# Mutating a minibinder against a CopC domain-containing protein

The target is a CopC domain-containing protein from Caulobacterales.

Target sequence: MSKILFRAGVGALLAAALVTQASAHAHLVASEPANNAMGAAPKTIALHFSETLMPKFSKIEVSMNGAAVPVKAEIAKDTMTAVPASPFAPGTYQVKWHAVTADSHSVDGTVSFMVH

Starting binder sequence: PLSDEAIEQLASILEVPPGDRERFVAEVRRAEAEGRIEEVLIEAFIAPFGVTYEEAAEFARKFLRNRQ

Structure prediction before any mutation:
Amino acid sequence: MSKILFRAGVGALLAAALVTQASAHAHLVASEPANNAMGAAPKTIALHFSETLMPKFSKIEVSMNGAAVPVKAEIAKDTMTAVPASPFAPGTYQVKWHAVTADSHSVDGTVSFMVH
Amino acid sequence: PLSDEAIEQLASILEVPPGDRERFVAEVRRAEAEGRIEEVLIEAFIAPFGVTYEEAAEFARKFLRNRQ
């Protein structure tokens, strides 16, 4: 069961990455929570990228209804994490990220998730 | 000289607002014409990222090397 699901998930992710990466540069590979996920409050937000990041030049910000949500961000290797100062209350959150890669390219984007 | 794409990537790294984009491009081109592109990039990276001169210099040199 897990092997079949993993291979199907990996195959779909690779196909999507090929389409989105026609430029052959850095991209978001996965996010936890997944984009548009709905569920319980996550303890952390994690973003995984296709390339190594420059920690001091990259950033991750979280907001709810346009208001900043305090988080402790940690950026290392190919990962950004954000730990909220207090547990996420129910609501819809936007995660805005700006990734600068080790080869000095940048990409930015958003991830949204909803907490019940 | 930096390509238009490289200057666009620089604007993206520095998160230059859309309304400032044309002026930013002109300032980069001026710095190139005056032989000061490395110095100007180093200074531009310090404040927005809160990095040391040495960190900004390493990044600026890498940016320029990767686009030549």

All structures and binding effects described here come from prediction rather than measurement.

## p.Phe49Gln

Binder Phe49, in helix 3, rests against target Phe57. Is predicted binding enhanced by p.Phe49Gln?

Result: No, diminished, so the starting design remains the incumbent. The mutant cannot be placed reliably on the target. A polar amide is probably a poor substitute for ring-to-ring packing.

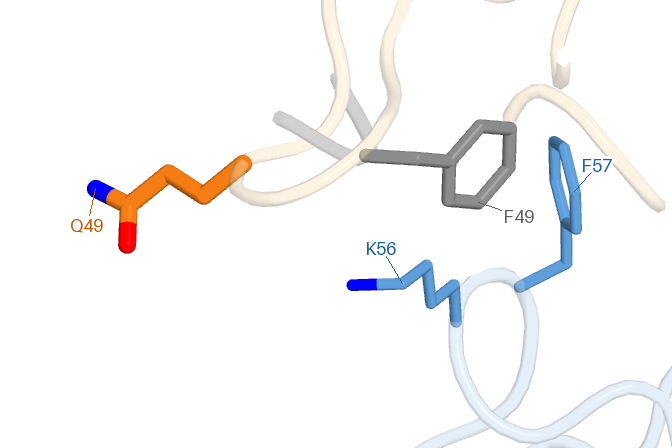
Binder p.Phe49Gln, overlaid on the earlier pose near target Lys56 and Phe57, with the old side chain gray, the new orange and target residues blue. Dashes in these pictures mark polar contacts in a single prediction; the description keeps to bonds found in a majority of the models.

## p.Gln9Glu + p.Glu15Gly + p.Phe49Gly + p.Asn66Arg

Binder Gln9 grazes target His105 and Ser106, Glu15 contacts target Lys59 and His98, Phe49 meets target Phe57, and Asn66 hydrogen-bonds to target Asp103 and Ser104. What is these mutations' predicted effect on binding?

Result: Negative. No dependable pose emerges. The glycines remove two contacting side chains, but no single mutation can be blamed.

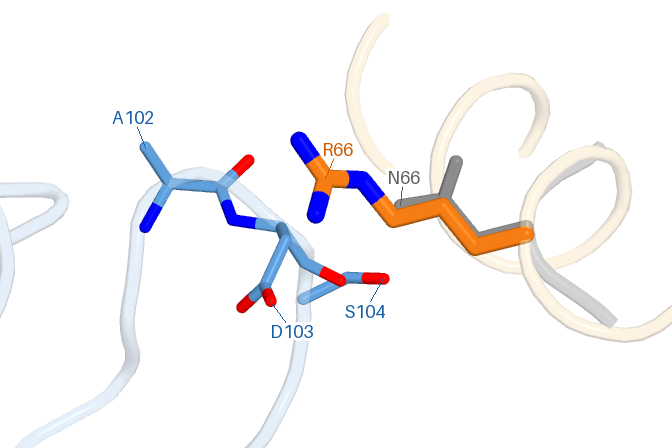
Binder p.Asn66Arg, overlaid on the earlier pose near target Ala102, Asp103 and Ser104.

## p.Glu15Ile

Binder Glu15, in a loop, forms a salt bridge with target Lys59 and leans on target His98. Does the p.Glu15Ile mutant hold the target more tightly in the prediction?

Result: Seemingly yes, and it becomes the incumbent. Ile15 packs against both residues, and binder Phe49 now reaches target Lys59 too. Covering the histidine ring and the lysine's hydrocarbon stem may be worth more than an exposed charge pair.

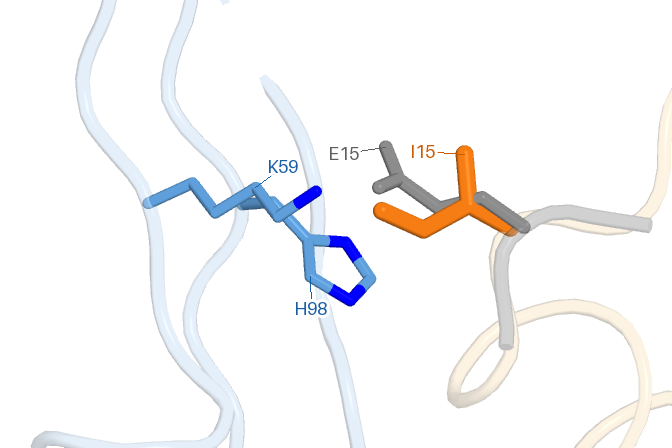
Binder p.Glu15Ile beside target Lys59 and His98.

## p.Phe49Tyr

Binder Phe49 now touches target Phe57 and Lys59. Is p.Phe49Tyr predicted to be harmful or helpful?

Result: Harmful, apparently. The mutant's placement is uncertain. Tyrosine keeps the ring, so the likely problem is its hydroxyl, which needs room and a hydrogen-bonding partner.

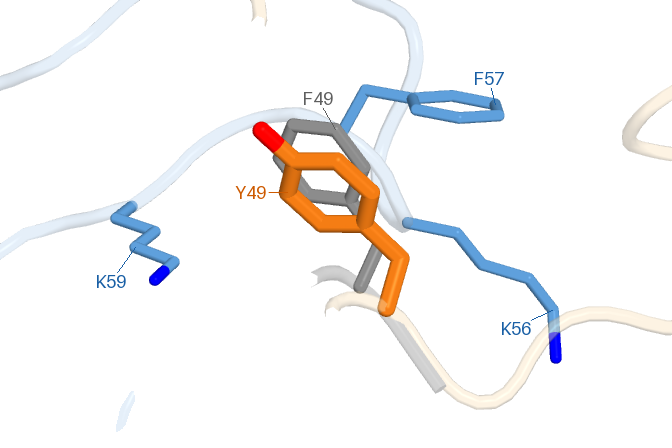
Binder p.Phe49Tyr, overlaid on the earlier pose near target Lys56, Phe57 and Lys59.

## p.Phe59Leu

Binder Phe59, in helix 4, lies against target Met54, Phe57, Val100 and Ser104. Would p.Phe59Leu be a gain or a loss for predicted binding?

Result: A gain, and the new incumbent carries both Ile15 and Leu59. The leucine keeps all those contacts except target Val100, while binder Phe49 loses touch with target Lys59. A smaller hydrophobic side chain may fit more comfortably, though the contacts alone do not explain the improvement.

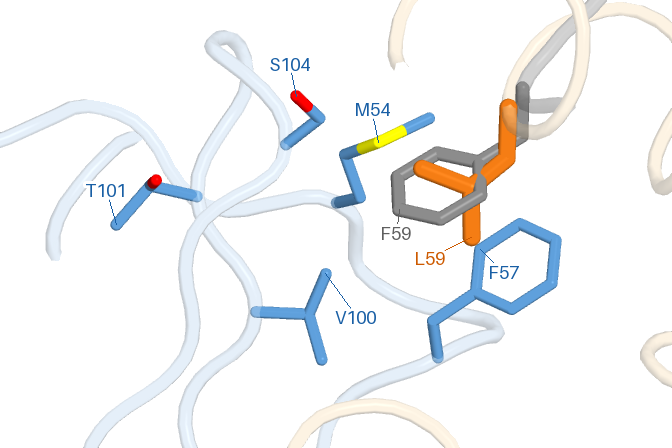
Binder p.Phe59Leu among target Met54, Phe57, Val100, Thr101 and Ser104.

## p.Ser12Arg + p.Val51Thr + p.Asn66Ser + p.Arg67Lys

Binder Ser12 brushes target His98 and Ser106, and Val51 sits against target Lys56 and Phe57. Binder Asn66 and Arg67 make hydrogen bonds along target Asp103 to His105. Is predicted binding enhanced in this mutant?

Result: No, greatly diminished. No trustworthy complex is obtained. Disturbed packing and disrupted hydrogen bonds could both contribute, and their effects cannot be separated.

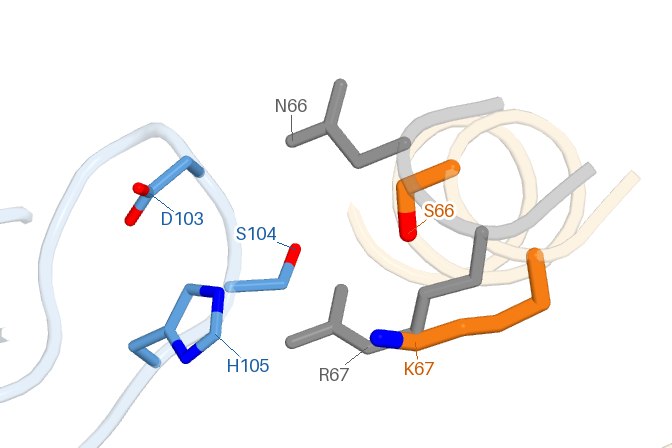
Binder p.Arg67Lys + p.Asn66Ser beside target Asp103, Ser104 and His105.

## p.Phe49Tyr

With Leu59 in place, binder Phe49 contacts only target Phe57. What is the predicted effect of p.Phe49Tyr in this background?

Result: Negative, and strongly so. Tyr49 touches target Phe57 and Lys59, while binder Ile13 loses target Val100. These small changes hardly explain so large a drop, but the hydroxyl again seems unwelcome.

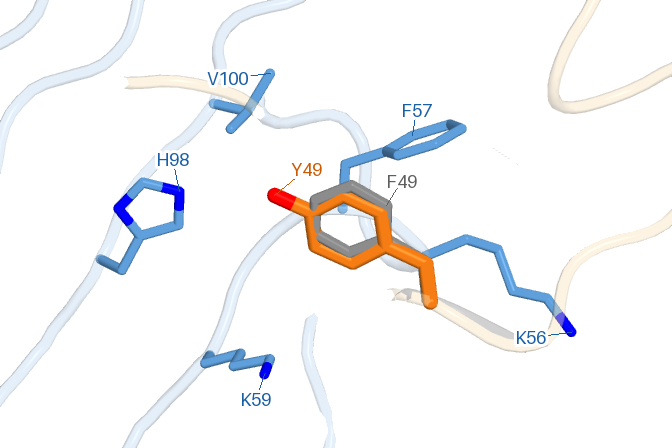
Binder p.Phe49Tyr near target Lys56, Phe57, Lys59, His98 and Val100, with the old binder overlaid on the new pose.

## p.Ser12Lys + p.Ile15Ala + p.Glu55Lys + p.Ala56Ser

Binder Ser12 skims target His98 and Ser106, Ile15 covers target Lys59 and His98, Glu55 pairs with target Lys56, and Ala56 grazes target Phe57. Is this mutant predicted to hold on more tightly?

Result: Seemingly not; its grip loosens sharply, and its pose is unreliable. Binder Lys55 would face a like charge and Ala15 would cover less surface, although neither mutation is isolated here.

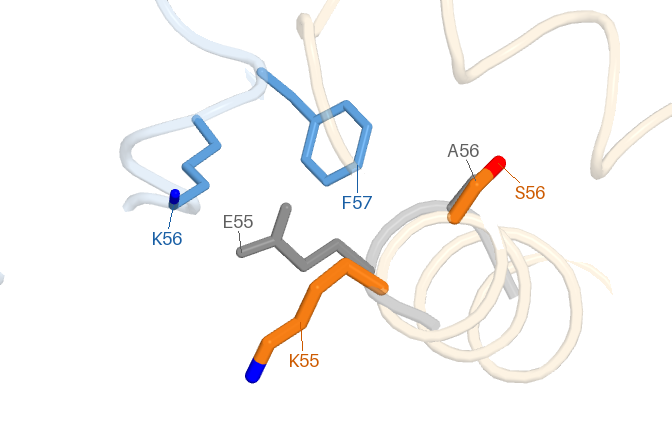
Binder p.Glu55Lys + p.Ala56Ser, overlaid on the earlier pose near target Lys56 and Phe57.

## p.Ser12Ala + p.Pro17Ser + p.Phe49Gly + p.Leu59Phe

Binder Ser12 lies at the edge of the interface, and Pro17 makes no lasting target contact. Binder Phe49 and Leu59 both press on target Phe57. Is this combination harmful or helpful to predicted binding?

Result: Very harmful, apparently. The binding arrangement is left unresolved. Removing the Phe49 ring and undoing the favorable leucine substitution are both plausible causes.

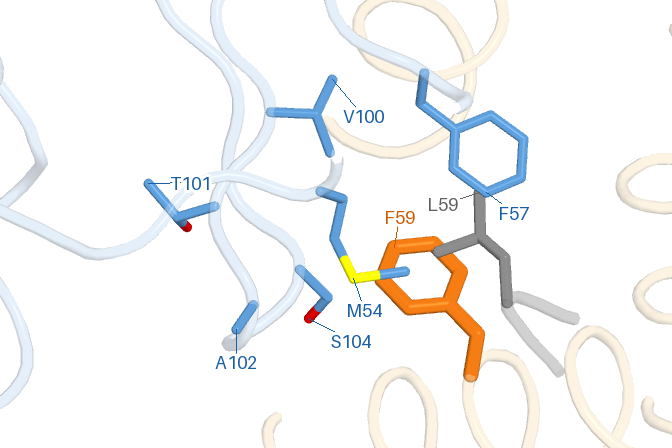
Binder p.Leu59Phe among target Met54, Phe57, Val100, Thr101, Ala102 and Ser104.

## p.Asn66Arg

Binder Asn66, late in helix 4, hydrogen-bonds to target Ser104 and the backbone of target Asp103. Would p.Asn66Arg alone be a predicted gain or loss?

Result: A loss. The pose shifts, and Arg66 merely rests against target Asp103, with neither hydrogen bond retained. In this background, proximity to an acidic residue seems insufficient compensation.

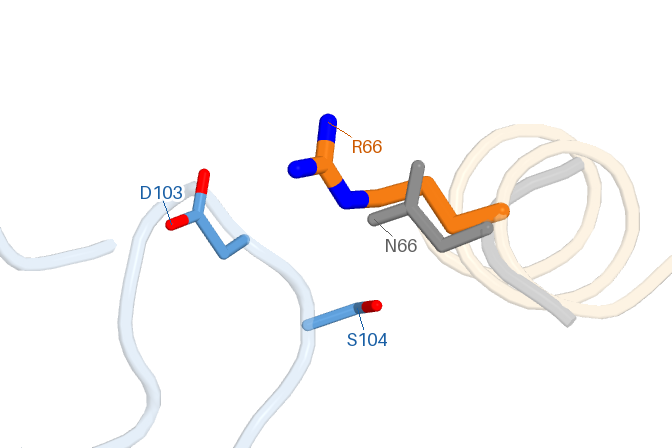
Binder p.Asn66Arg beside target Asp103 and Ser104.

## p.Glu55Asp

Binder Glu55, in helix 4, lies along target Lys56 and forms a salt bridge with it. Is predicted binding enhanced by p.Glu55Asp?

Result: No, essentially unaltered, and the incumbent stays. The pose moves, but Asp55 preserves both the packing and the salt bridge. The flexible lysine can probably reach an acid of either length.

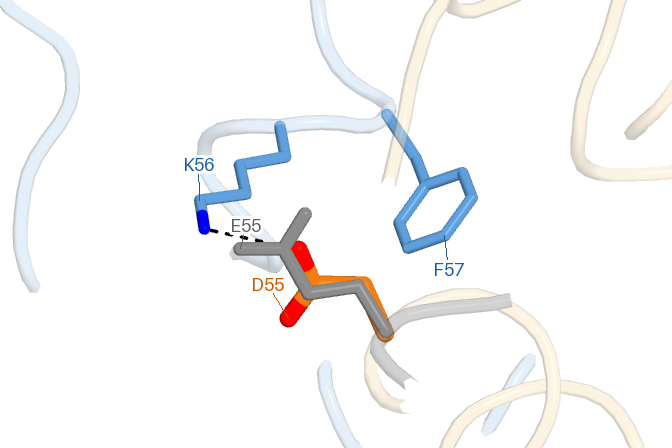
Binder p.Glu55Asp beside target Lys56 and Phe57.

## p.Ile13Thr

Binder Ile13, in helix 1, makes backbone hydrogen bonds with target His98 and Ser106 and touches target Val100. What does p.Ile13Thr do to predicted binding?

Result: The effect is strongly negative, with no convincing pose. Threonine offers the same backbone atoms, so isoleucine's nonpolar bulk probably helps seat this segment where those bonds can form.

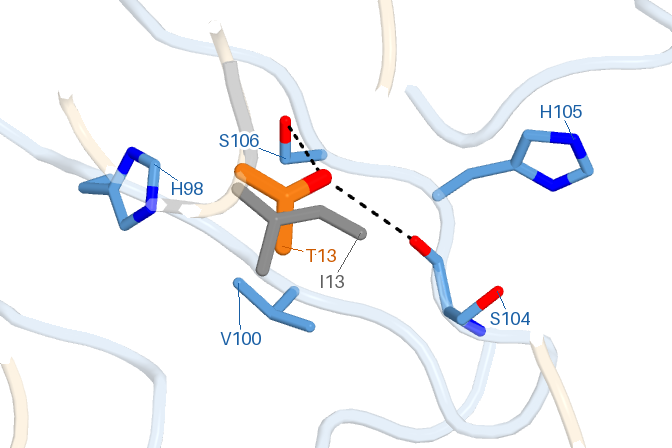
Binder p.Ile13Thr near target His98, Val100, Ser104, His105 and Ser106.

## p.Lys62His

Binder Lys62, in helix 4, hydrogen-bonds to the backbone of target Ala102 and lies against target Asp103. Is the p.Lys62His mutant expected to hold on more tightly?

Result: Seemingly not; its grip loosens. His62 keeps the Asp103 contact but loses the hydrogen bond, and binder Asn66 loses its bond to target Ser104. Histidine likely lacks the reach this target loop requires.

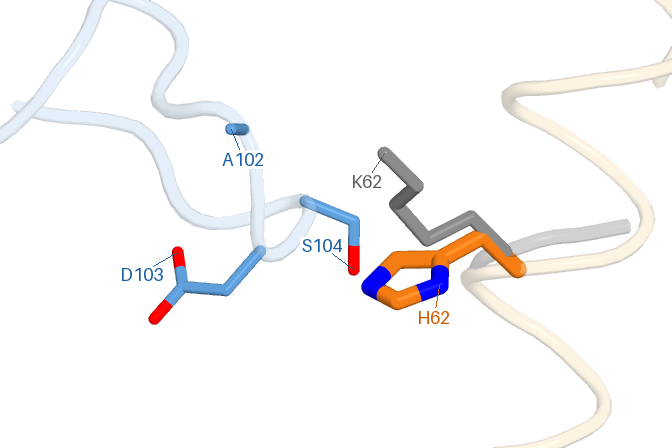
Binder p.Lys62His beside target Ala102, Asp103 and Ser104.

## p.Arg67Lys

Binder Arg67, near the C-terminus, hydrogen-bonds to target His105 and to both the backbone and side chain of target Ser104. Is p.Arg67Lys predicted to be harmful or helpful?

Result: Very harmful, apparently. The mutant cannot be positioned with confidence. Since the charge is unchanged, what probably matters is arginine's flat guanidinium group, which can donate hydrogen bonds across a wider span.

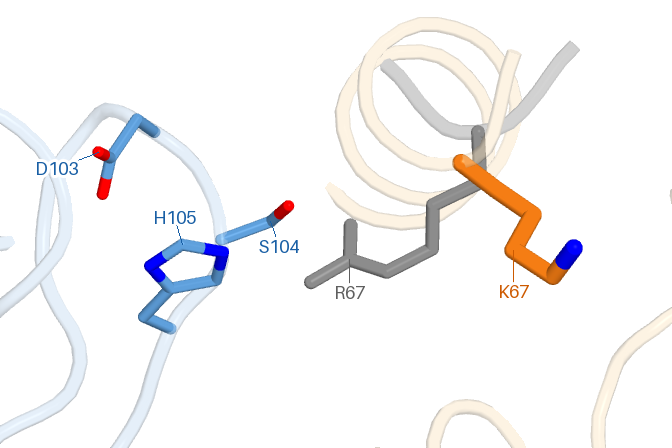
Binder p.Arg67Lys beside target Asp103, Ser104 and His105.

## p.Ile13Arg

Binder Ile13 sits beside target Val100, its backbone bonded to target His98 and Ser106. Would p.Ile13Arg be a gain or a loss for predicted binding?

Result: A large loss, leaving the pose undetermined. Both a small polar residue and a long charged one fare badly here, suggesting a need for a hydrophobic side chain.

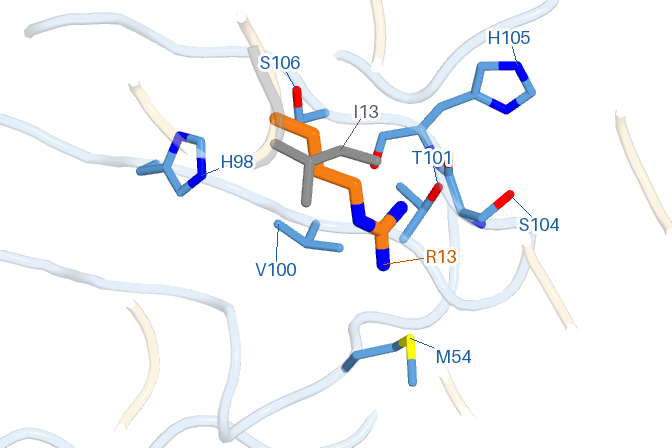
Binder p.Ile13Arg, overlaid on the earlier pose near target Met54, His98, Val100, Thr101 and Ser104 to Ser106.

## p.Glu55Ser

Binder Glu55 supplies the negative charge opposite target Lys56. Is predicted binding enhanced by p.Glu55Ser?

Result: No, severely diminished. No credible arrangement is found. Serine is short and uncharged, and since aspartate is tolerated, the missing salt bridge is the likeliest cause.

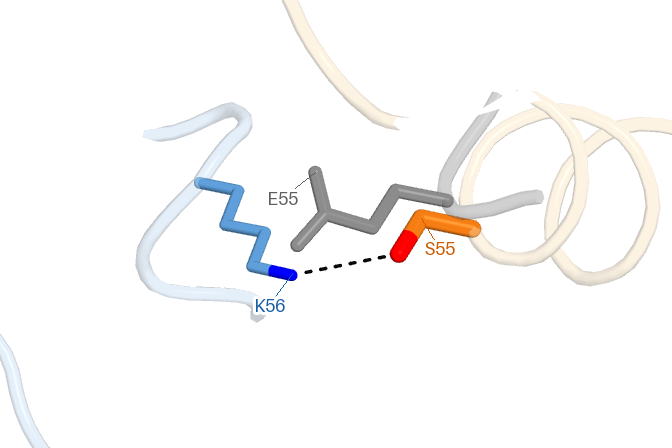
Binder p.Glu55Ser beside target Lys56.

## p.Ala44Lys + p.Pro48Glu + p.Glu55Asp + p.Asn66Arg

In binder helix 3, Ala44 has no persistent target contact and Pro48 only grazes target Lys59. Binder Glu55 pairs with target Lys56, and Asn66 bonds to target Asp103 and Ser104. What is the predicted effect of mutating all four?

Result: Strongly positive, and all four mutations enter the incumbent. Glu48 forms a salt bridge with target Lys59, which binder Phe49 also touches again. Asp55 keeps its salt bridge, Arg66 packs against target Asp103 and hydrogen-bonds to its backbone, and Lys44 makes no regular target contact.

On their own, p.Glu55Asp is neutral and p.Asn66Arg unfavorable. The new charge pair is therefore an attractive explanation, but p.Pro48Glu is not tested alone, so the credit belongs to the combination.

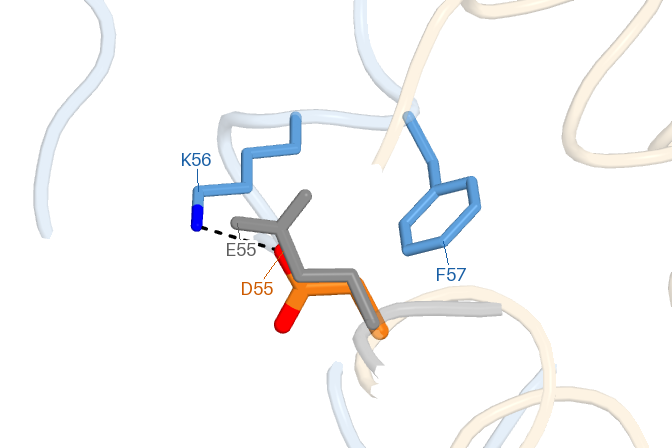
Binder p.Glu55Asp beside target Lys56 and Phe57.

## p.Glu48Trp

Binder Glu48 forms a salt bridge with target Lys59. Does the p.Glu48Trp mutant hold on more tightly in the prediction?

Result: Seemingly not; its grip loosens markedly. Trp48 finds no stable target contact, and binder Ile15 and Phe49 both lose target Lys59. The glutamate may hold that lysine where its hydrophobic neighbors can pack against it.

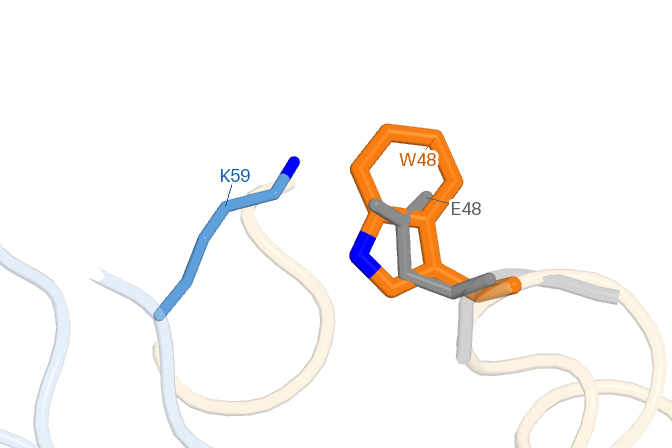
Binder p.Glu48Trp near target Lys59.

## What does this target want from a binder?

The best design carries p.Glu15Ile + p.Ala44Lys + p.Pro48Glu + p.Glu55Asp + p.Phe59Leu + p.Asn66Arg. It is predicted to bind far better than the starting design, and its interface is modelled with confidence.

Final binder sequence: PLSDEAIEQLASILIVPPGDRERFVAEVRRAEAEGRIEEVLIEKFIAEFGVTYEDAAELARKFLRRRQ

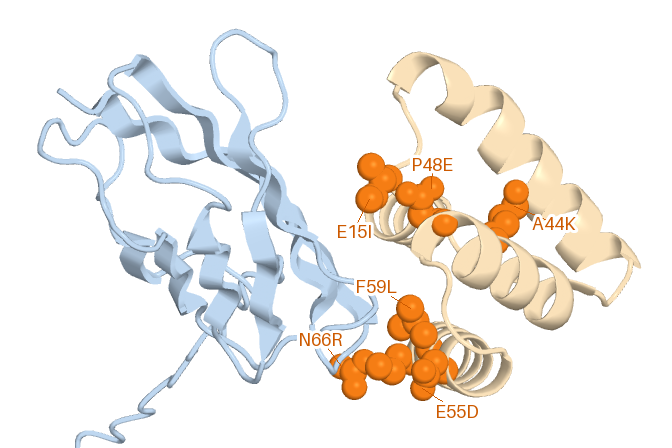
The final complex, with the target pale blue, the binder pale orange and side chains that differ from the start as orange spheres.

The predictions favor a hydrophobic cluster around target Phe57, supplied by binder Phe45, Phe49, Val51 and Leu59. Position 49 prefers phenylalanine to glutamine or tyrosine, while position 59 prefers leucine to phenylalanine. Alongside, binder Ile13 makes backbone hydrogen bonds with target His98 and Ser106, and Ile15 covers target His98 and Lys59.

Both target lysines at this site are best met by acids: glutamate at binder position 48 for Lys59, and aspartate or glutamate at position 55 for Lys56. The target stretch from Ala102 to His105 favors long hydrogen-bond donors, particularly binder Lys62 and Arg67. Arginine at binder position 66 is supported only in combination with other mutations.

The predictions argue against polar or charged side chains at binder positions 13 and 49, removing the acids at 48 and 55, and shortening the donor at 62. They also warn against trusting conservative swaps, since tyrosine at 49 and lysine at 67 both weaken modelled binding.